# Nanobody mutations against a phosphagen kinase C-terminal domain-containing protein

Target, from Lactobacillaceae: MVELDNNLSKLAEEIIEYEKKKHLADNDVAFGSQVSVERVHNIKAMTATPTDEEVRALRRFMKNA

Starting nanobody, numbered sequentially along the chain: QVQLQESGGGLVQAGGSLRLSCAASGNISSFYSLGWYRQAPGKERELVASITSDGRTLYADSVKGRFTISRDNAKNTVYLQMNSLKPEDTAVYYCAAYEPDEDLSSYYSGNYRIYWGQGTQVTVSS

This is the structural model for those sequences.
């Protein structure tokens, strides 16, 4: 298992908490952020490194909705 | 191929109301999510509201309590009722549809699509 940087681990936790708070699934986050559902799933599981664009899109979505 | 056509935009004074409609060429009950985005000049396109096939809704914080999304599957139409409009709501509003269906093949292959309308201008004057 490759250790991810602090920024990646925080993003995964943010998505998990957001989905719990809003009662949403990965598909809802994918639609809202325009990041594919496969990418959302893999970023949450910390099995993929998000691009800078994906990080910005996910955080902007969750901050504003 | 799915096509989305928005209508109902226009010029309105602050405090007014507009109702946007989005007609789809396909059966909207088959889409996983339908929604409205907006883009103001110099800003990035942002989600305004979405509604899932099972009726769950999500709203941007900036529009909660003022805007209501709904869908009428019989008419293949999604609506955005916009009340208490503010100058900050001025933007081009886009209808969007997320390719339906969470079957295993589509989910794992990443084979999904977002369909976009051409947009309708909403202008709120003070």
């Amino acid at each position: 298992m490759v250790e991810l940087d602090n920024n990646l681990s925080k993003l995964a936790e943010e998505i998990i908490e957001y989905e719990k708070k809003k009662h949403l699934a990965d598909n809802d986050v994918a639609f809202g952020s325009q990041v594919s559902v496969e990418r959302v799933h893999n970023i949450k599981a910390m099995t993929a490194t998000p691009t800078d664009e994906e990080v910005r899109a996910l955080r902007r979505f969750m901050k504003n909705a | 191929q799915v096509q989305l056509q928005e209508s109902g935009g226009g010029l309105v004074q602050a405090g007014g109301s507009l109702r946007l409609s989005c007609a789809a060429s396909g059966n909207i009950s088959s889409f996983y999510s339908l929604g409205w985005y907006r883009q103001a000049p110099g800003k990035e396109r942002e989600l305004v509201a979405s509604i899932t096939s099972d009726g769950r809704t999500l709203y941007a914080d900036s529009v909660k309590g003022r805007f209501t999304i709904s869908r009428d599957n019989a008419k293949n139409t999604v609506y955005l009722q916009m009340n208490s409009l503010k100058p900050e709501d001025t933007a081009v509003y886009y209808c969007a549809a997320y390719e339906p269906d969470e079957d295993l093949s589509s989910y794992y292959s990443g084979n999904y699509r977002i369909y976009w309308g051409q947009g309708t201008q909403v202008t709120v004057s003070s």

All structures and binding outcomes here were computed from predicted interfaces, not measured.

## S50→R and Y108→L

In the starting nanobody, the first template, S50 (CDR2) lay against target F31, and Y108 (CDR3) grazed target E38. By the model, this mutant was less likely to bind. It had no reliable pose, perhaps because a long, charged arginine fitted poorly beside the phenyl ring.

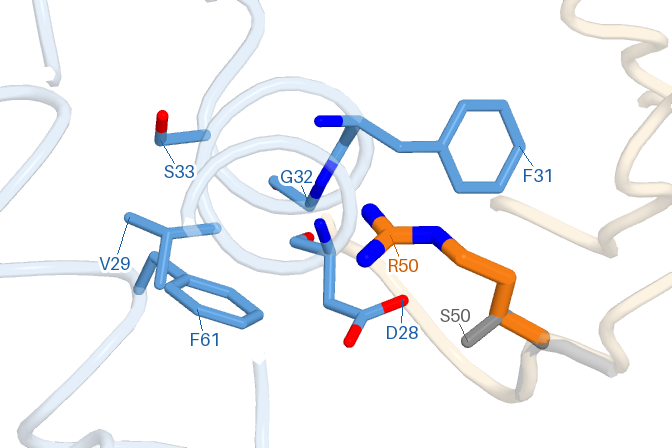
S50→R on the template's pose, with the old side chain gray, the new one orange and target residues, including F31 and F61, blue. In every panel, a dashed line is a polar contact in that particular model; the text follows the consensus of the predictions, so the two can differ.

## A97→I and Y107→L

Within CDR3, A97 brushed target F31 and Y107 rested on target V37. Predicted binding became less likely. No placement was dependable, and either crowding near F31 or the lost aromatic contact could have been responsible.

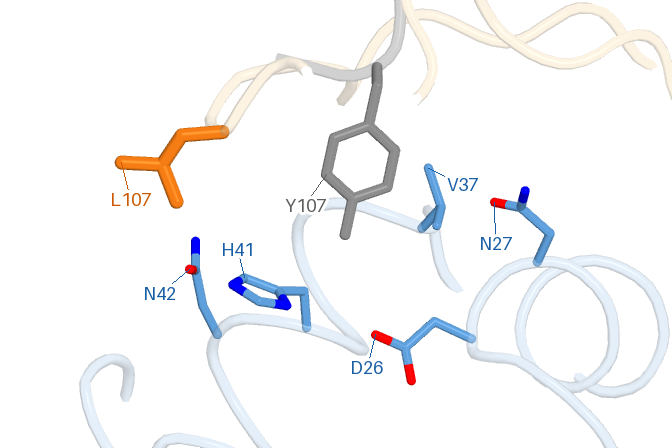
Y107→L on the template's pose, near target V37 and H41.

## S33→Y and Y59→W

S33 (CDR1) contacted target F31, while Y59 (CDR2) just reached target A65. The model judged this pair less likely to bind and could not place it with confidence. Tyrosine may have been too large for the space beside F31.

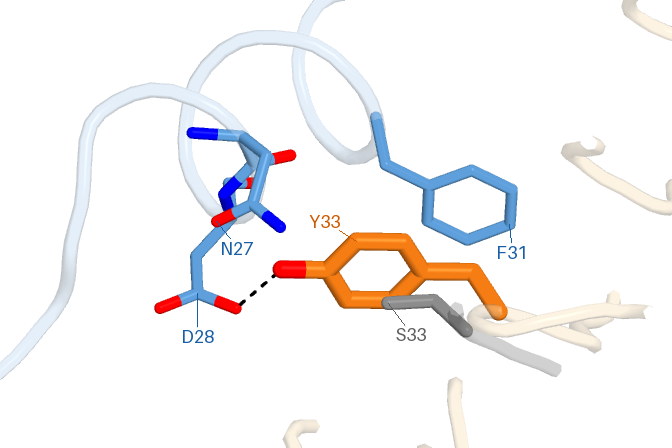
S33→Y with target N27, D28 and F31.

## Y32→T, L34→F, R56→T and Y107→L

In CDR1, Y32 leaned on target N27 and hydrogen-bonded to target D28, and L34 grazed target F31. Nanobody R56 (CDR2) formed a salt bridge with D28, and Y107 met target V37. The mutant came out less likely to bind in the model. Its pose was uncertain, possibly because both partners of D28 had been replaced.

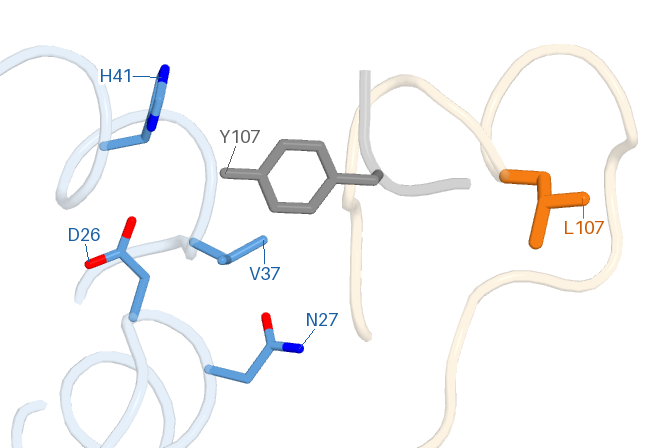
Y107→L on the template's pose, near target N27 and V37.

## Y32→L and A96→M

Y32 engaged target N27 and D28, and A96 (CDR3) sat against target F31. Binding was again predicted to be less likely, and no clear pose emerged. Leucine offered no side-chain hydrogen bond, and methionine may have crowded F31.

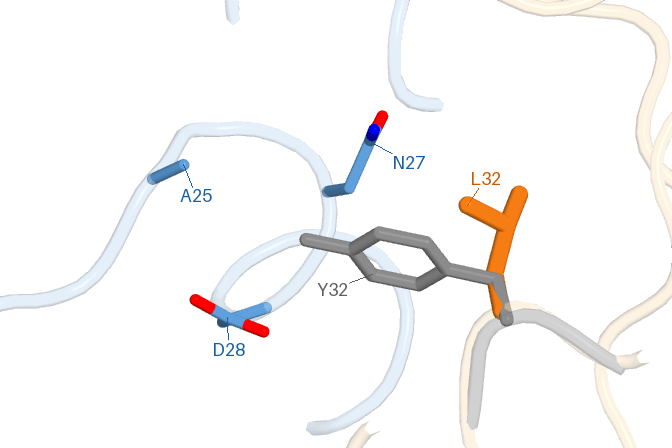
Y32→L on the template's pose, beside target N27 and D28.

## Y32→D, S33→I, Y98→L and L104→Y

Y32 met target N27 and D28, S33 and Y98 (CDR3) both touched target F31, and L104 (CDR3) had no lasting contact. By the model, this mutant was far more likely to bind, and it became the template.

I33 spanned target N27, D28 and F31, L98 retained the F31 contact, D32 only brushed N27, and Y104 stayed off the target. Elsewhere, nanobody Y37 gained a hydrogen bond to the target G32 backbone, L47 reached F31, and nanobody R56 reached target L24, although Y112 lost its hydrogen bond to the target S36 backbone. A closer hydrophobic fit around F31 was a plausible cause, but no single mutation could be credited.

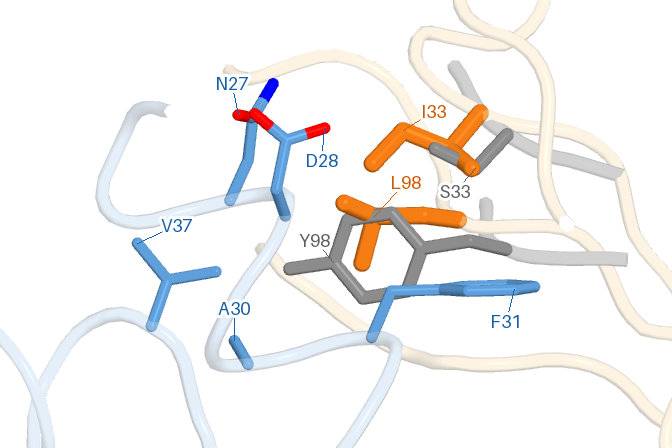
Y98→L and S33→I around target N27, D28 and F31.

## T52→K and A97→F

T52 (CDR2) lightly touched target D28, as A97 did target F31. The model rated the mutant far less likely to bind. K52 formed no stable contact, and F97 still only grazed F31. The nanobody shifted, perhaps to accommodate the added bulk, losing the E44 salt bridge to target R56, the R45 backbone hydrogen bond to target R60, and its own R56 contact with target L24.

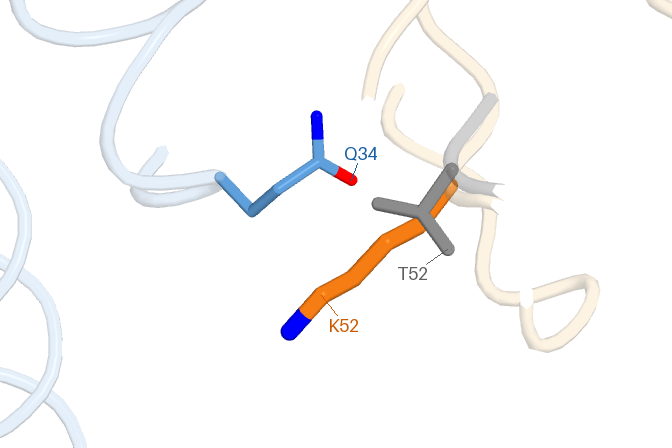
T52→K near target Q34, with the template overlaid on the mutant's pose.

## D32→T, G35→P, R56→K and Y112→L

In CDR1, D32 skimmed target N27 and G35 skimmed target F31. Nanobody R56 engaged target L24 and D28, and Y112 (CDR3) lay on target V37. This combination was far less likely to bind, by the model, and lacked a credible pose. Among several possible causes, proline could have distorted the strand beneath F31.

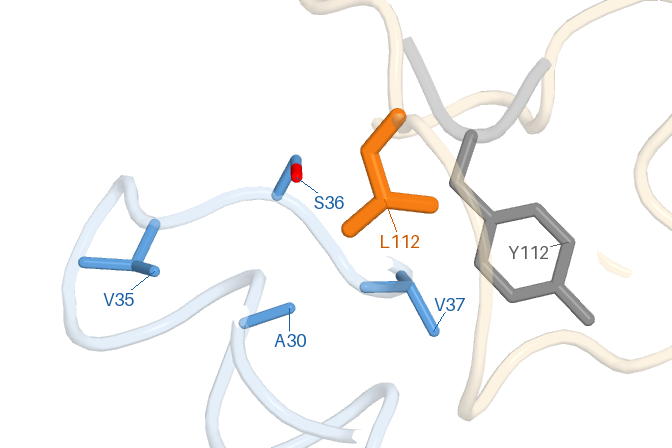
Y112→L on the template's pose, near target V35, S36 and V37.

## L34→M and N111→D

L34 made marginal contact with target F31, and N111 (CDR3) had no persistent partner. The model found this mutant more likely to bind, so both mutations entered the template. M34 remained marginal and D111 remained unpaired, leaving the gain unexplained by their contacts.

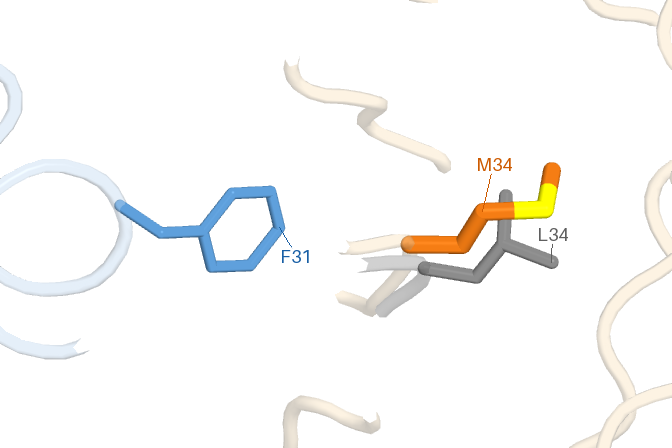
L34→M beside target F31.

## I33→V and Y112→F

I33 touched target N27, D28 and F31, whereas Y112 by then had no consistent contact. Predicted binding became more likely, and this mutant took over as the template. V33 kept N27 and F31, and F112 settled against target Q34, V35 and S36. Losing the hydroxyl may have let the ring lie closer to this loop, though the two mutations were not tested separately.

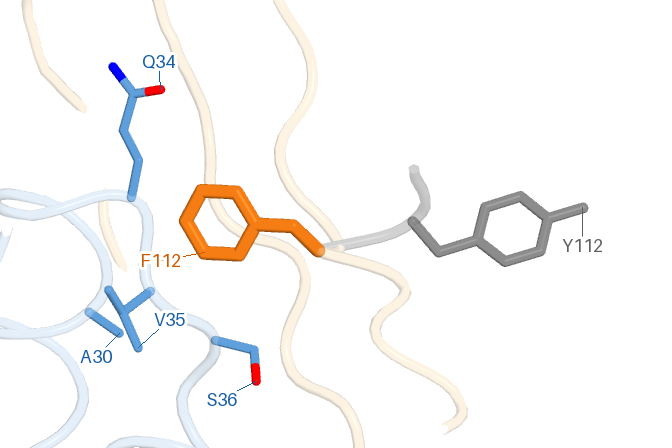
Y112→F beside target Q34, V35 and S36, with the earlier template overlaid on the mutant's pose.

## Y59→T and Y107→W

Y59 and Y107 made only glancing contacts, with target A65 and E38 respectively. According to the model, the mutant was far less likely to bind. Neither new residue held a contact, but such small losses did not account for so large a drop.

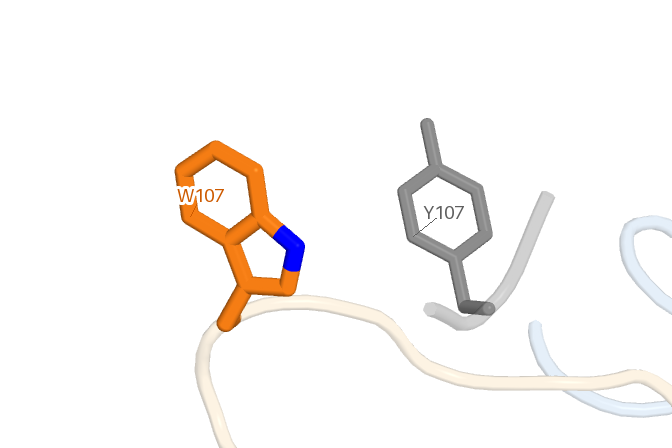
Y107→W, with the template overlaid on the mutant's pose and no target residue close enough to draw.

## D32→T and L58→W

D32 now lay against target N27 and hydrogen-bonded to it, while L58 (CDR2) nestled among target L24, F61 and A65. The pair proved far less likely to bind in the model, with no trustworthy pose. Tryptophan may have overfilled the hydrophobic patch, and threonine may have weakened the link to N27.

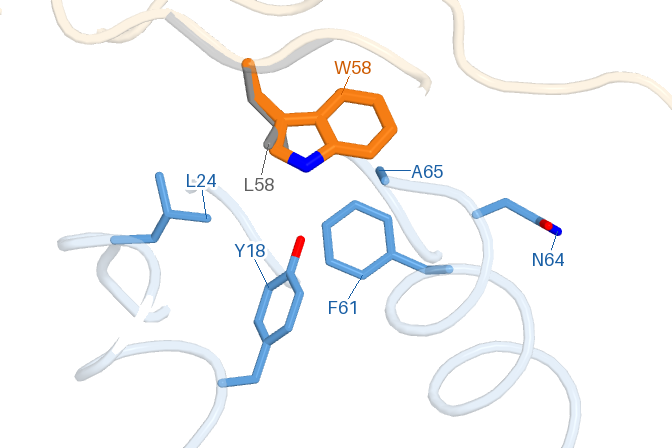
L58→W on the template's pose, among target L24, F61 and A65.

## D32→Y and V33→R

D32 hydrogen-bonded to target N27, and V33 touched both N27 and target F31. Binding was computed to be far less likely, and the placement was unresolved. The starting nanobody had accommodated Y32, so suspicion fell more on the large, charged R33 beside F31.

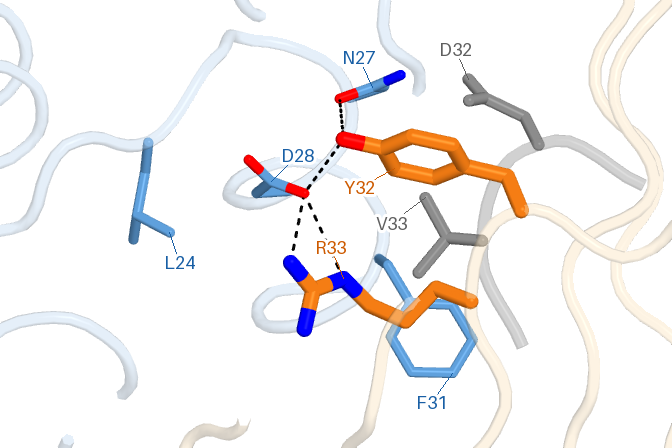
V33→R and D32→Y with target N27, D28 and F31.

## V33→I and E99→R

V33 lay between target N27 and F31, and E99 (CDR3) had no regular contact. By the model, the mutant was far less likely to bind. The nanobody moved, bringing I33 against target F31, G32 and Q34, while R99 found no partner. D32 lost target N27, and E44 no longer rested on target R60. Since earlier templates had tolerated I33, the charge reversal at position 99 was the likelier cause.

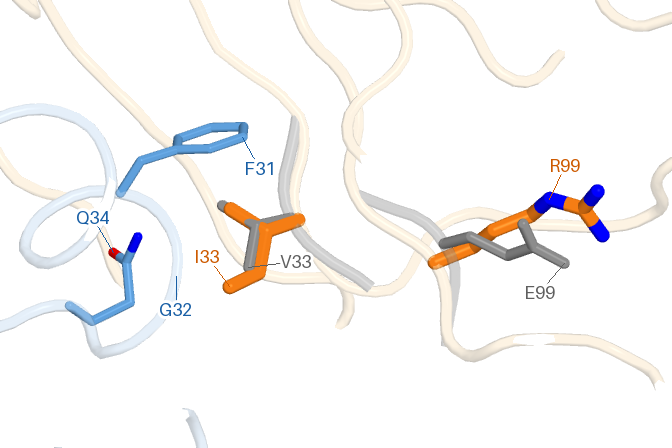
V33→I and E99→R near target F31, G32 and Q34, with the template overlaid on the mutant's pose.

## V33→H and L98→H

V33 contacted target N27 and F31, and L98 brushed both of these and target V37. The double histidine mutant was predicted to be less likely to bind. Both histidines touched F31, and H33 also met N27 and hydrogen-bonded to target D28. However, D32 lost N27 and E44 lost its close fit against target R60, suggesting that the new bond did not repay the disturbance.

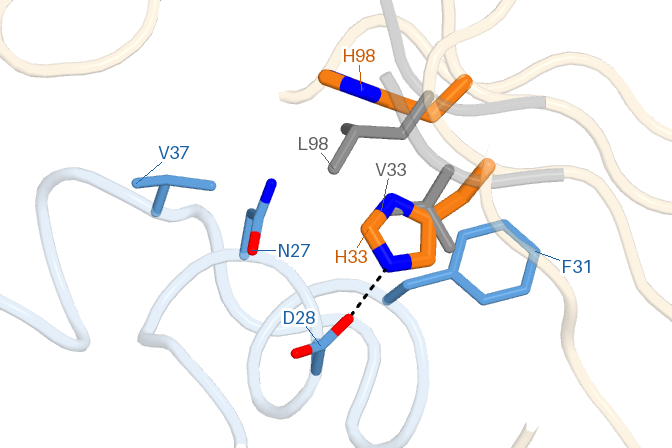
V33→H and L98→H around target N27, D28 and F31.

## G35→A and Y107→R

G35 lay at the edge of target F31, and Y107 grazed target E38. The model scored this mutant as far less likely to bind and gave no firm pose. Even a methyl group may have intruded on F31, although every mutant that replaced Y107 had also fared worse.

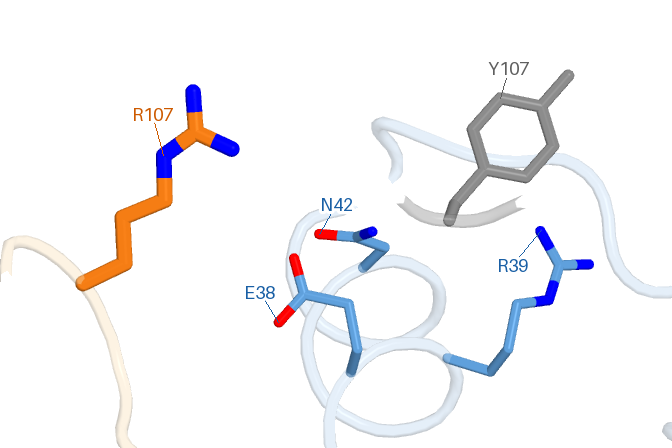
Y107→R on the template's pose, near target E38, R39 and N42.

## G35→Q and L58→F

G35 bordered target F31, and L58 fitted against target L24, F61 and A65. Modelled binding was far less likely, with no convincing placement. Both substitutions added volume where space was probably limited.

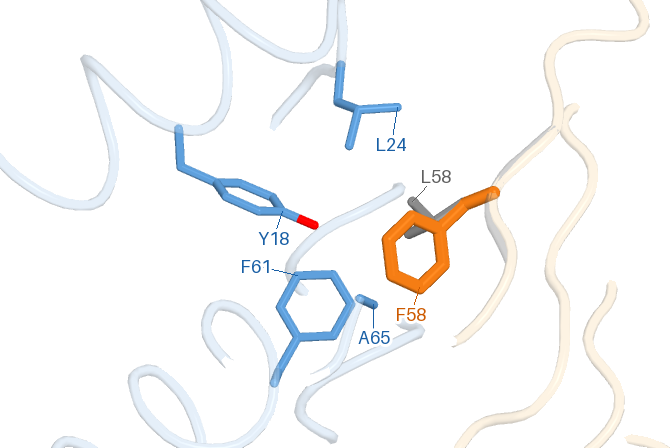
L58→F on the template's pose, among target L24, F61 and A65.

## V33→I and G35→Y

V33 touched target N27 and F31, with G35 just reaching F31. This mutant was far less likely to bind, by the model, and could not be positioned reliably. Given the earlier tolerance of I33, tyrosine probably occupied space that F31 needed.

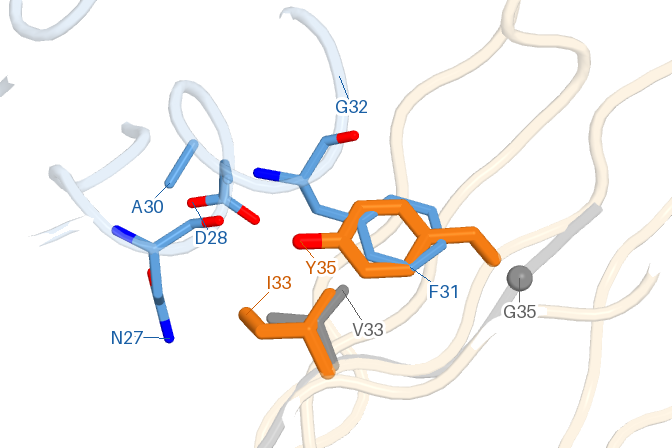
V33→I and G35→Y on the template's pose, near target N27, F31 and G32.

## The resulting nanobody and the target's preferences

The best design was the template established by I33→V and Y112→F: QVQLQESGGGLVQAGGSLRLSCAASGNISSFDVMGWYRQAPGKERELVASITSDGRTLYADSVKGRFTISRDNAKNTVYLQMNSLKPEDTAVYYCAALEPDEDYSSYYSGDFRIYWGQGTQVTVSS

It differed from the start by Y32→D, S33→V, L34→M, Y98→L, L104→Y, N111→D and Y112→F. The model gave it a confident interface and judged it far more likely to bind than the starting nanobody.

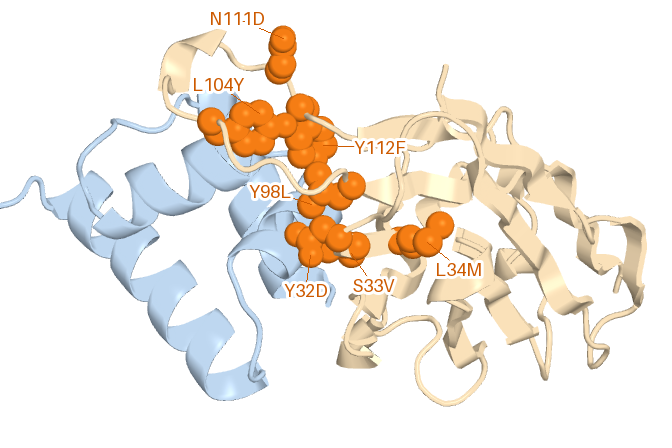
The final complex, with the target pale blue, the nanobody pale orange and side chains that differ from the start as orange spheres.

The predictions favored a snug, largely hydrophobic cradle for target F31, formed by nanobody V33, Y37, L47, S50, A96 and I114. Position 33 did best with valine or isoleucine, and position 35 with glycine. Nearby, L58 suited the target's L24, F61 and A65 patch, while the aromatic F112 and W116 covered the loop around target Q34.

Polar contacts completed the predicted interface. Nanobody D32 hydrogen-bonded to target N27, nanobody R56 paired with target D28, and framework E44 paired with target R56 and R60. Framework Y37, R45 and D61 added hydrogen bonds involving backbone atoms.

The predictions disfavored extra bulk at nanobody positions 35, 50, 96 and 97, aromatic or charged residues at 33, aromatic rings at 58, arginine at 99 and replacement of Y107. Because mutations always came in combination, these position-level preferences remained inferences.